The target was a bacterial DUF2147 domain-containing protein.

Target sequence: MKKIGFALGLIVAWGFLFSTAYAANPDAIVGKWLNGKQTAHVEIYQAGGKYHGKIVWLKEPVYPADDKKGMAGKQKVDRENPDASKRNQPILGLVILRDFTFVKDGLWENGMIYDPENGKDYKCKMTLESPDILNVRGFIGISLIGRTDTWTRVK

Starting minibinder sequence: MSEEEKIKISLEGLEAFAAELRELIAKIKNEFGNPEMAEENEAKLEPILEVLREAIEDGEFEAVAKFFSKILNGEEVSEEDYEKIKALLQ

Predicted complex (target, then binder):
């Protein structure tokens, strides 16, 4: 009885240690990601104990010839930003993911995503479905009311 | 408390919840200027509310309460959570 109980306790302890090792991967989302529309690469990085993301590539880095705001051929800028002093910021290099915290394996929450197309911030969480598939959910109020964009890792 | 009283209170809570969610959806359309996202969420919301109403009327109070508790605690409500409630109605 004592030997069997001791062996079971060791097995449980080993299972816990292996499980803990896998659960401790807060940097799993670090790297370069292709957004769902395949129009941008977003580089996710850790800074100050939190996770952020900036646009590092655009499929179409300049405005098209029929641009409705008269910027045809010019580099894309943050022109929908509600703060007029920020409207000249290039989209390339713009931080659009801010202040995410690691919660548990596969989950980062408490962040914001900025959409430069409409100048709006959304509450946001990210779930890592697999090493190369990241679900980015922007929402308003509670996470039920939102939209998920599925990003794929760029090598 | 009688089952009928529990149903009445639970349905009142569901209606308050639904009103709050519809207000958020209206905000998507009117303040965020995103009518497409508003329609997507409205289409998803109504089936969820119908399943929750049916669960309350069938006396599945604990399952519904757990669902609301997740939302109030800021936890993610998944397709799996929704499917668990639907399974109780089978």
């Amino acid at each position: 009885m004592k030997k069997i109980g001791f062996a079971l306790g060791l097995i449980v302890a080993w299972g816990f240690l292996f499980s803990t090792a896998y659960a401790a991967n807060p940097d799993a989302i670090v790297g370069k990601w292709l957004n769902g529309k395949q129009t941008a690469h977003v580089e996710i990085y850790q800074a100050g104990g939190k996770y952020h993301g900036k646009i590092v590539w655009l499929k179409e880095p300049v405005y098209p010839a029929d641009d409705k705001k008269g910027m045809a051929g010019k580099q894309k800028v943050d022109r929908e930003n509600p703060d007029a002093s920020k409207r000249n910021q290039p989209i390339l290099g713009l931080v659009i993911l801010r202040d995410f915290t690691f919660v548990k394996d596969g989950l980062w929450e408490n962040g914001m995503i900025y959409d430069p197309e409409n100048g709006k911030d959304y509450k946001c969480k990210m779930t890592l479905e697999s090493p190369d598939i990241l679900n980015v959910r922007g929402f308003i109020g509670i996470s039920l009311i939102g939209r998920t964009d599925t990003w794929t890792r760029v090598k | 408390m009688s089952e009928e009283e529990k149903i009445k209170i639970s349905l009142e809570g569901l209606e308050a919840f639904a009103a709050e969610l519809r207000e958020l959806i209206a905000k998507i359309k009117n303040e965020f200027g995103n009518p497409e996202m508003a329609e997507e969420n409205e289409a998803k919301l109504e089936p969820i509310l119908e399943v929750l109403r049916e669960a309350i009327e069938d006396g599945e109070f604990e399952a519904v309460a757990k669902f609301f508790s997740k939302i109030l605690n800021g936890e993610e409500v998944s397709e799996e959570d929704y499917e668990k409630i639907k399974a109780l109605l089978q």

All structures and changes in binding described here were computed, not measured.

## Step 1: E31->K + N41->Y

E31->K + N41->Y ranked far lower than the starting design, which remained the baseline. Binder E31, in helix 1, had made a backbone hydrogen bond with target K120. Binder N41, in helix 2, had rested against target I145 and G146, hydrogen-bonding to the G146 backbone. The variant could not be placed reliably. Charge repulsion near target K120 and crowding by tyrosine were both plausible causes.

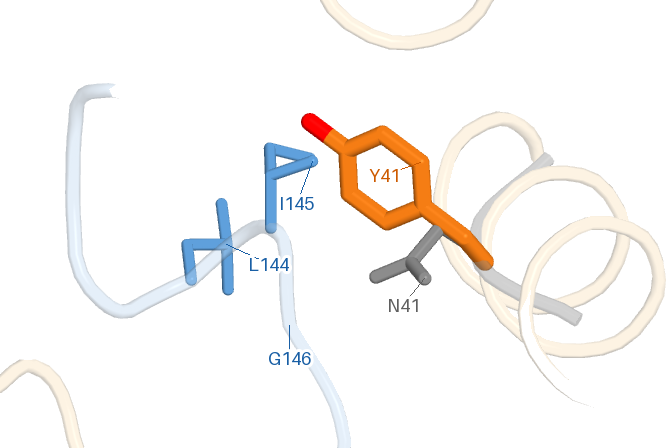
N41->Y is overlaid on the baseline pose near target L144, I145 and G146, with the old side chain gray, the new one orange and target residues blue. Only one of the repeated predictions is pictured each time, with dashes for its possible hydrogen bonds; some don't hold up in repeat predictions, and the text doesn't count them.

## Step 2: L21->F + E31->W

L21->F + E31->W was predicted to impair binding severely and was dropped. In helix 1, binder L21 had contacted target I142 and I145, while E31 had bonded to target K120. No dependable complex emerged. Either aromatic ring might have been too bulky, but their effects could not be separated.

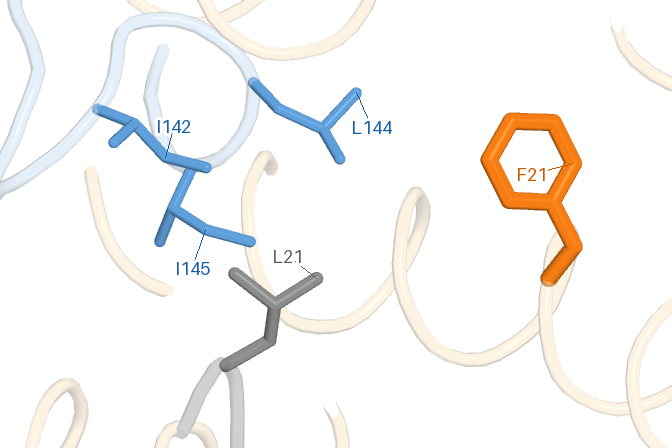
L21->F is overlaid on the baseline pose beside target I142, L144 and I145.

## Step 3: F32->Y

F32->Y was superior by the score and became the baseline. At this helix 1 position, both rings lay against target K120, Y122 and I140, and binder F17 gained contact with target I142. Tyrosine preserved the aromatic packing while adding a hydroxyl, which may have suited this partly polar patch.

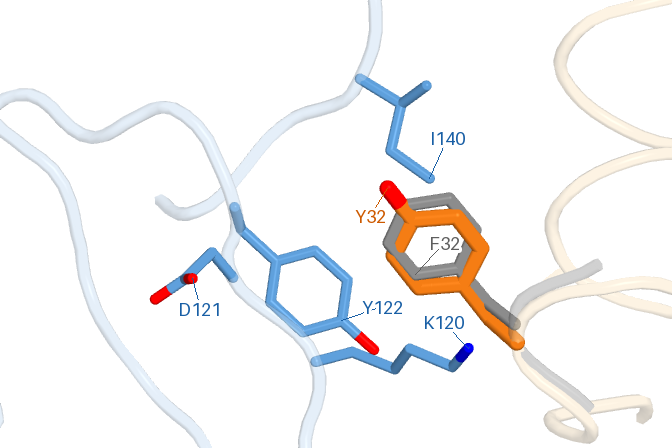
F32->Y is shown with target K120, D121, Y122 and I140.

## Step 4: I28->L + E76->D

I28->L + E76->D ranked higher, and both edits were carried forward. Binder residue 28, in helix 1, touched target I140 before and after. In a binder loop, E76 had leaned on target K125 and formed salt bridges with K125 and R137, whereas the shorter D76 kept only the K125 bridge. These contacts did not explain the gain.

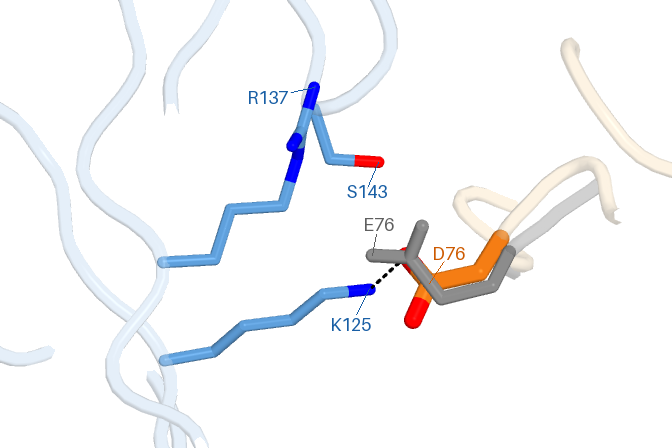
E76->D is shown with target K125, R137 and S143.

## Step 5: L21->Y + L28->I

With L21->Y + L28->I, the design was far inferior by the score, and the baseline stood. Binder L21 had nestled among target I142, L144 and I145, and L28 had met target I140. The variant's placement was uncertain. Since earlier baselines had tolerated I28, suspicion fell on the large, more polar tyrosine in an aliphatic patch, consistent with step 2.

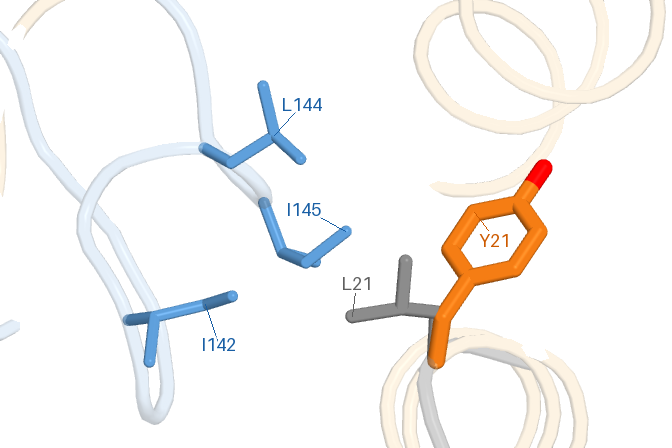
L21->Y is shown with target I142, L144 and I145.

## Step 6: L45->F + E75->N

L45->F + E75->N was predicted to impair binding and was not kept. In helix 2, binder L45 had only grazed target L144, while F45 pressed against L144 and I145. Binder loop residue 75 exchanged a marginal contact with target S143 for packing against L144.

Binder F17 and L72 also reached target L144, and D76 gained a backbone hydrogen bond with target K125. However, binder G74 lost its own such bond, and L21 lost target I142. The added packing may have come at the expense of better-placed contacts.

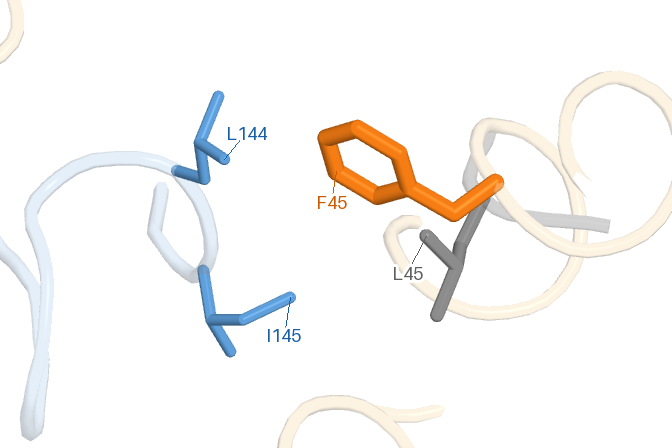
L45->F is shown with target L144 and I145.

## Step 7: L24->A + M37->E

L24->A + M37->E ranked far lower and was discarded. Binder L24, in helix 1, had covered target I140, G141 and I145, and M37, in helix 2, had lain across target Y122, G146 and R147. No trustworthy arrangement was obtained. Both edits removed nonpolar surface, so either could have undermined the packing.

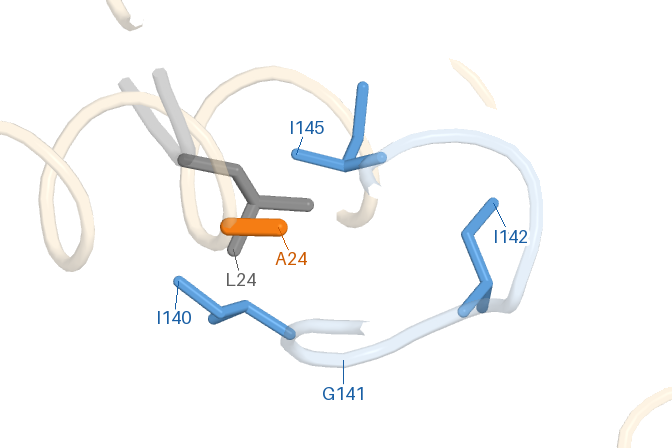
L24->A is shown with target I140, G141, I142 and I145.

## Step 8: L24->I

L24->I was inferior by the score, so leucine stayed. Isoleucine still reached target I140 and I145 but no longer met G141. Because these side chains share size and hydrophobicity, the result suggested that shape mattered, with branching nearer the backbone fitting less well.

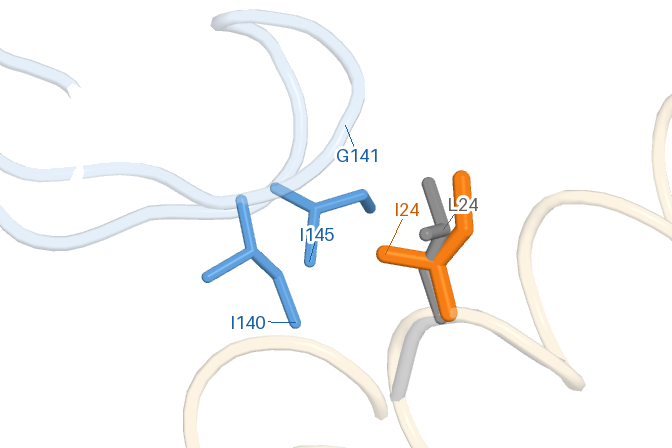
L24->I is shown with target I140, G141 and I145, the old binder overlaid on the new pose.

## Step 9: L24->T + N41->M

For L24->T + N41->M, a large loss of binding was predicted, and neither edit was retained. The variant lacked a reliable pose. Threonine offered less nonpolar surface to target I140, G141 and I145, and methionine could not reproduce asparagine's hydrogen bond to the target G146 backbone. Either deficit might have been responsible.

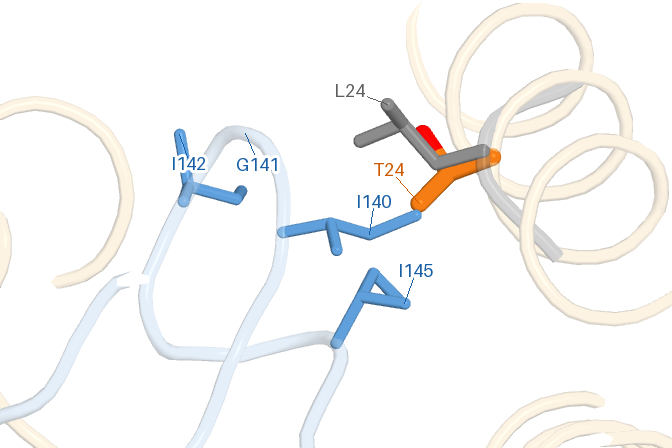
L24->T is overlaid on the baseline pose near target I140, G141, I142 and I145.

## Step 10: N41->L

N41->L ranked far lower than the baseline and was rejected. Binder N41 had fitted against target I145 and G146 and bonded to the G146 backbone, and with leucine the binder could not be positioned with confidence. Leucine is similar in size but lacks the amide, so this lone edit pointed to the hydrogen bond as an important anchor.

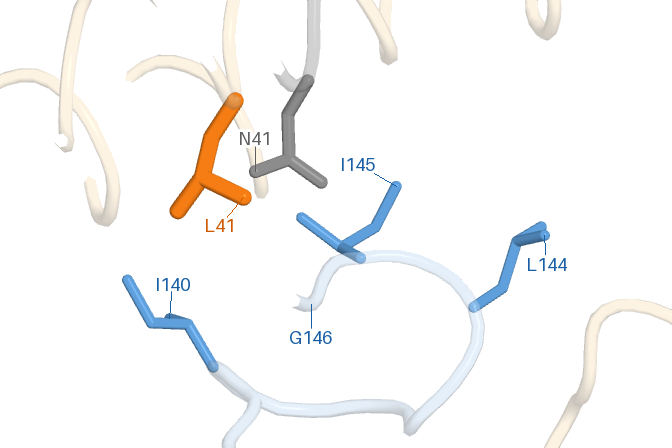
N41->L is shown with target I140, L144, I145 and G146.

## Step 11: K27->L + D76->Q

K27->L + D76->Q was inferior by the score and was set aside. Binder residue 27, in helix 1, only brushed target I140 in either form. Neutral Q76 gave up the salt bridge to target K125, leaving faint contacts with K125, R137 and T148. The lost charge pair was a plausible cause, though it was not tested alone.

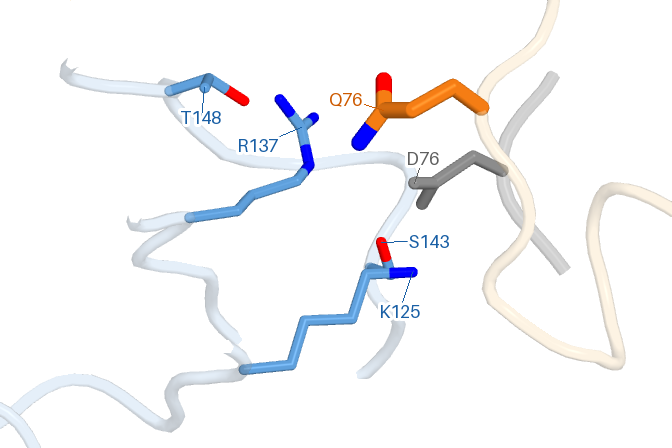
D76->Q is shown with target K125, R137, S143 and T148.

## Step 12: L28->I + Y82->F

L28->I + Y82->F was predicted to improve binding and formed the new baseline. Binder residue 28, restored to isoleucine, stayed against target I140. In helix 4, Y82 had made no lasting contact, and F82 just reached target L144.

Elsewhere, binder E36 gained a salt bridge to target R147, I48 met target L144, and D76 hydrogen-bonded to the target S143 backbone. Binder L21, I25 and G74 lost their respective contacts with target I142, I145 and K125. The benefit may have reflected this resettling and could not be assigned to either edit.

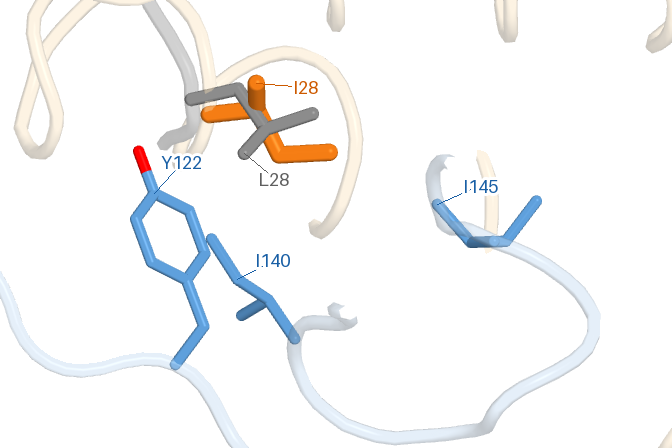
L28->I is shown with target Y122, I140 and I145.

## Step 13: I48->Q + V77->W

I48->Q + V77->W ranked lower, leaving the baseline unchanged. In helix 2, polar Q48 kept only a trace of the packing against target L144. Binder loop residue V77 had touched target I142 and made backbone-to-backbone hydrogen bonds with S143 and L144. W77 held no stable contact, perhaps because its bulk displaced the loop.

Binder L21, I25 and I71 gained nonpolar contacts, but N34, E36 and D76 lost polar links to target Y122, R147 and S143, respectively. Either edit could have contributed.

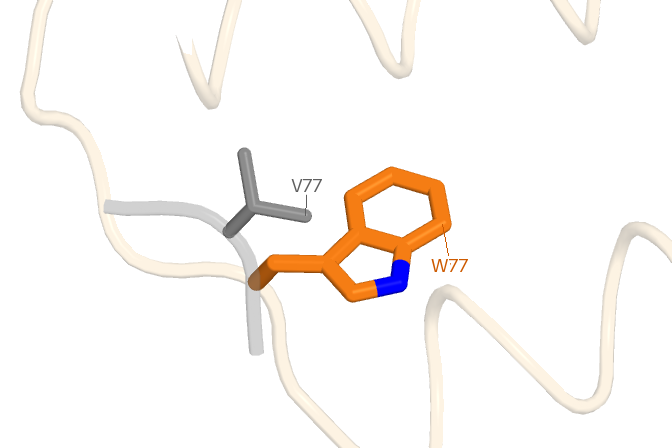
V77->W is shown with the old binder overlaid on the new pose and no target residue near enough to draw.

## Step 14: E12->A + I71->F

E12->A + I71->F left predicted binding essentially unchanged and was not adopted. Binder residue 12, in helix 1, made no persistent target contact in either form. In helix 3, F71 turned a glancing contact with target I142 into fuller packing, without evident benefit to the pair.

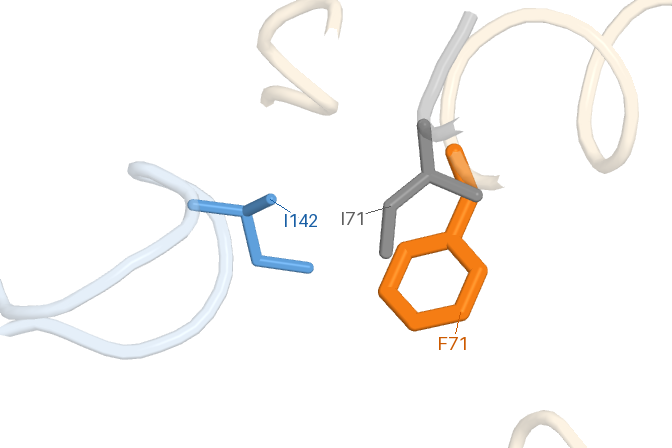
I71->F is shown with target I142.

## Step 15: M37->E + N41->R

M37->E + N41->R was far inferior by the score and was not carried forward. Binder E37 formed a salt bridge with target R147 but surrendered methionine's packing against Y122, G146 and R147. Binder R41 lay against target G146 and hydrogen-bonded to the backbone of I145 instead of G146.

Binder K44 picked up a bond to the target G146 backbone, and F82 settled against target L144. Meanwhile, binder L24, N34 and E36 lost their respective links to target I145, Y122 and R147. The new polar contacts apparently could not replace the original close fit.

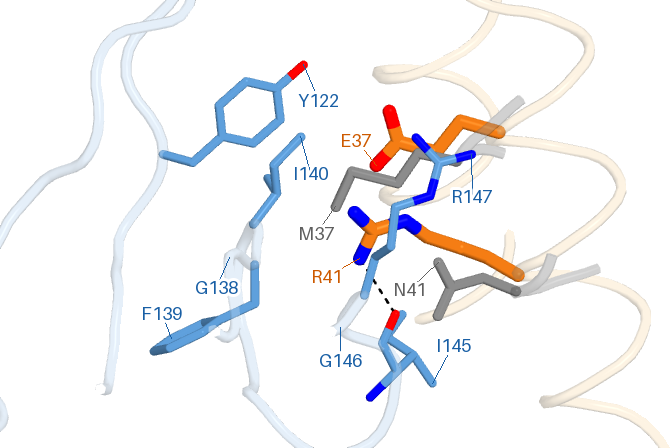
M37->E + N41->R is shown near target Y122, I145, G146 and R147, the old binder overlaid on the new pose.

## Final design and target preferences

The best design was the step 12 baseline, which ranked far higher than the start and had a confidently predicted interface. Its net edits were F32->Y + E76->D + Y82->F.

Final sequence: MSEEEKIKISLEGLEAFAAELRELIAKIKNEYGNPEMAEENEAKLEPILEVLREAIEDGEFEAVAKFFSKILNGEDVSEEDFEKIKALLQ

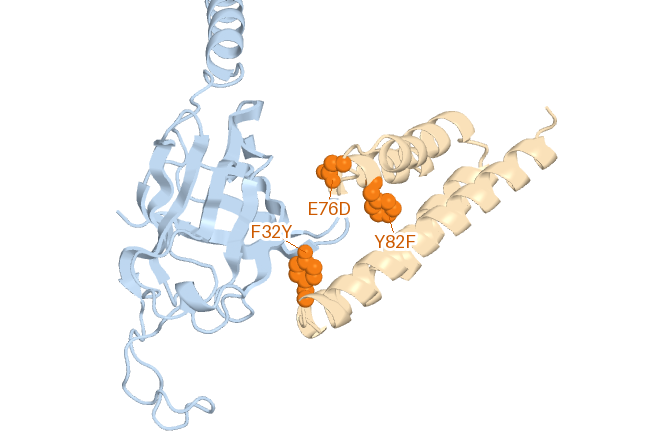
The final complex is shown with the target pale blue, the binder pale orange and side chains differing from the start as orange spheres.

The predictions favored aliphatic side chains against the target's hydrophobic I140–I145 loop, supplied by binder L21, L24, I28, I48 and V77, with leucine preferred over isoleucine at 24. Beside these, they favored tyrosine at 32 against target K120, Y122 and I140, and methionine at 37 across target Y122, G146 and R147.

The favored polar anchors were asparagine at binder position 41, bonded to the target G146 backbone, and backbone pairing of binder V77 with target S143 and L144. Acidic binder residues complemented the target's basic ones: D76 met K125, E36 and E40 met R147, and E79 met R137.

The predictions disfavored every tested replacement of binder L24 or N41. On the less direct evidence of paired edits, they also argued against aromatics at 21, 45 or 77, lysine or tryptophan at 31, glutamate at 37, and glutamine at 48 or 76.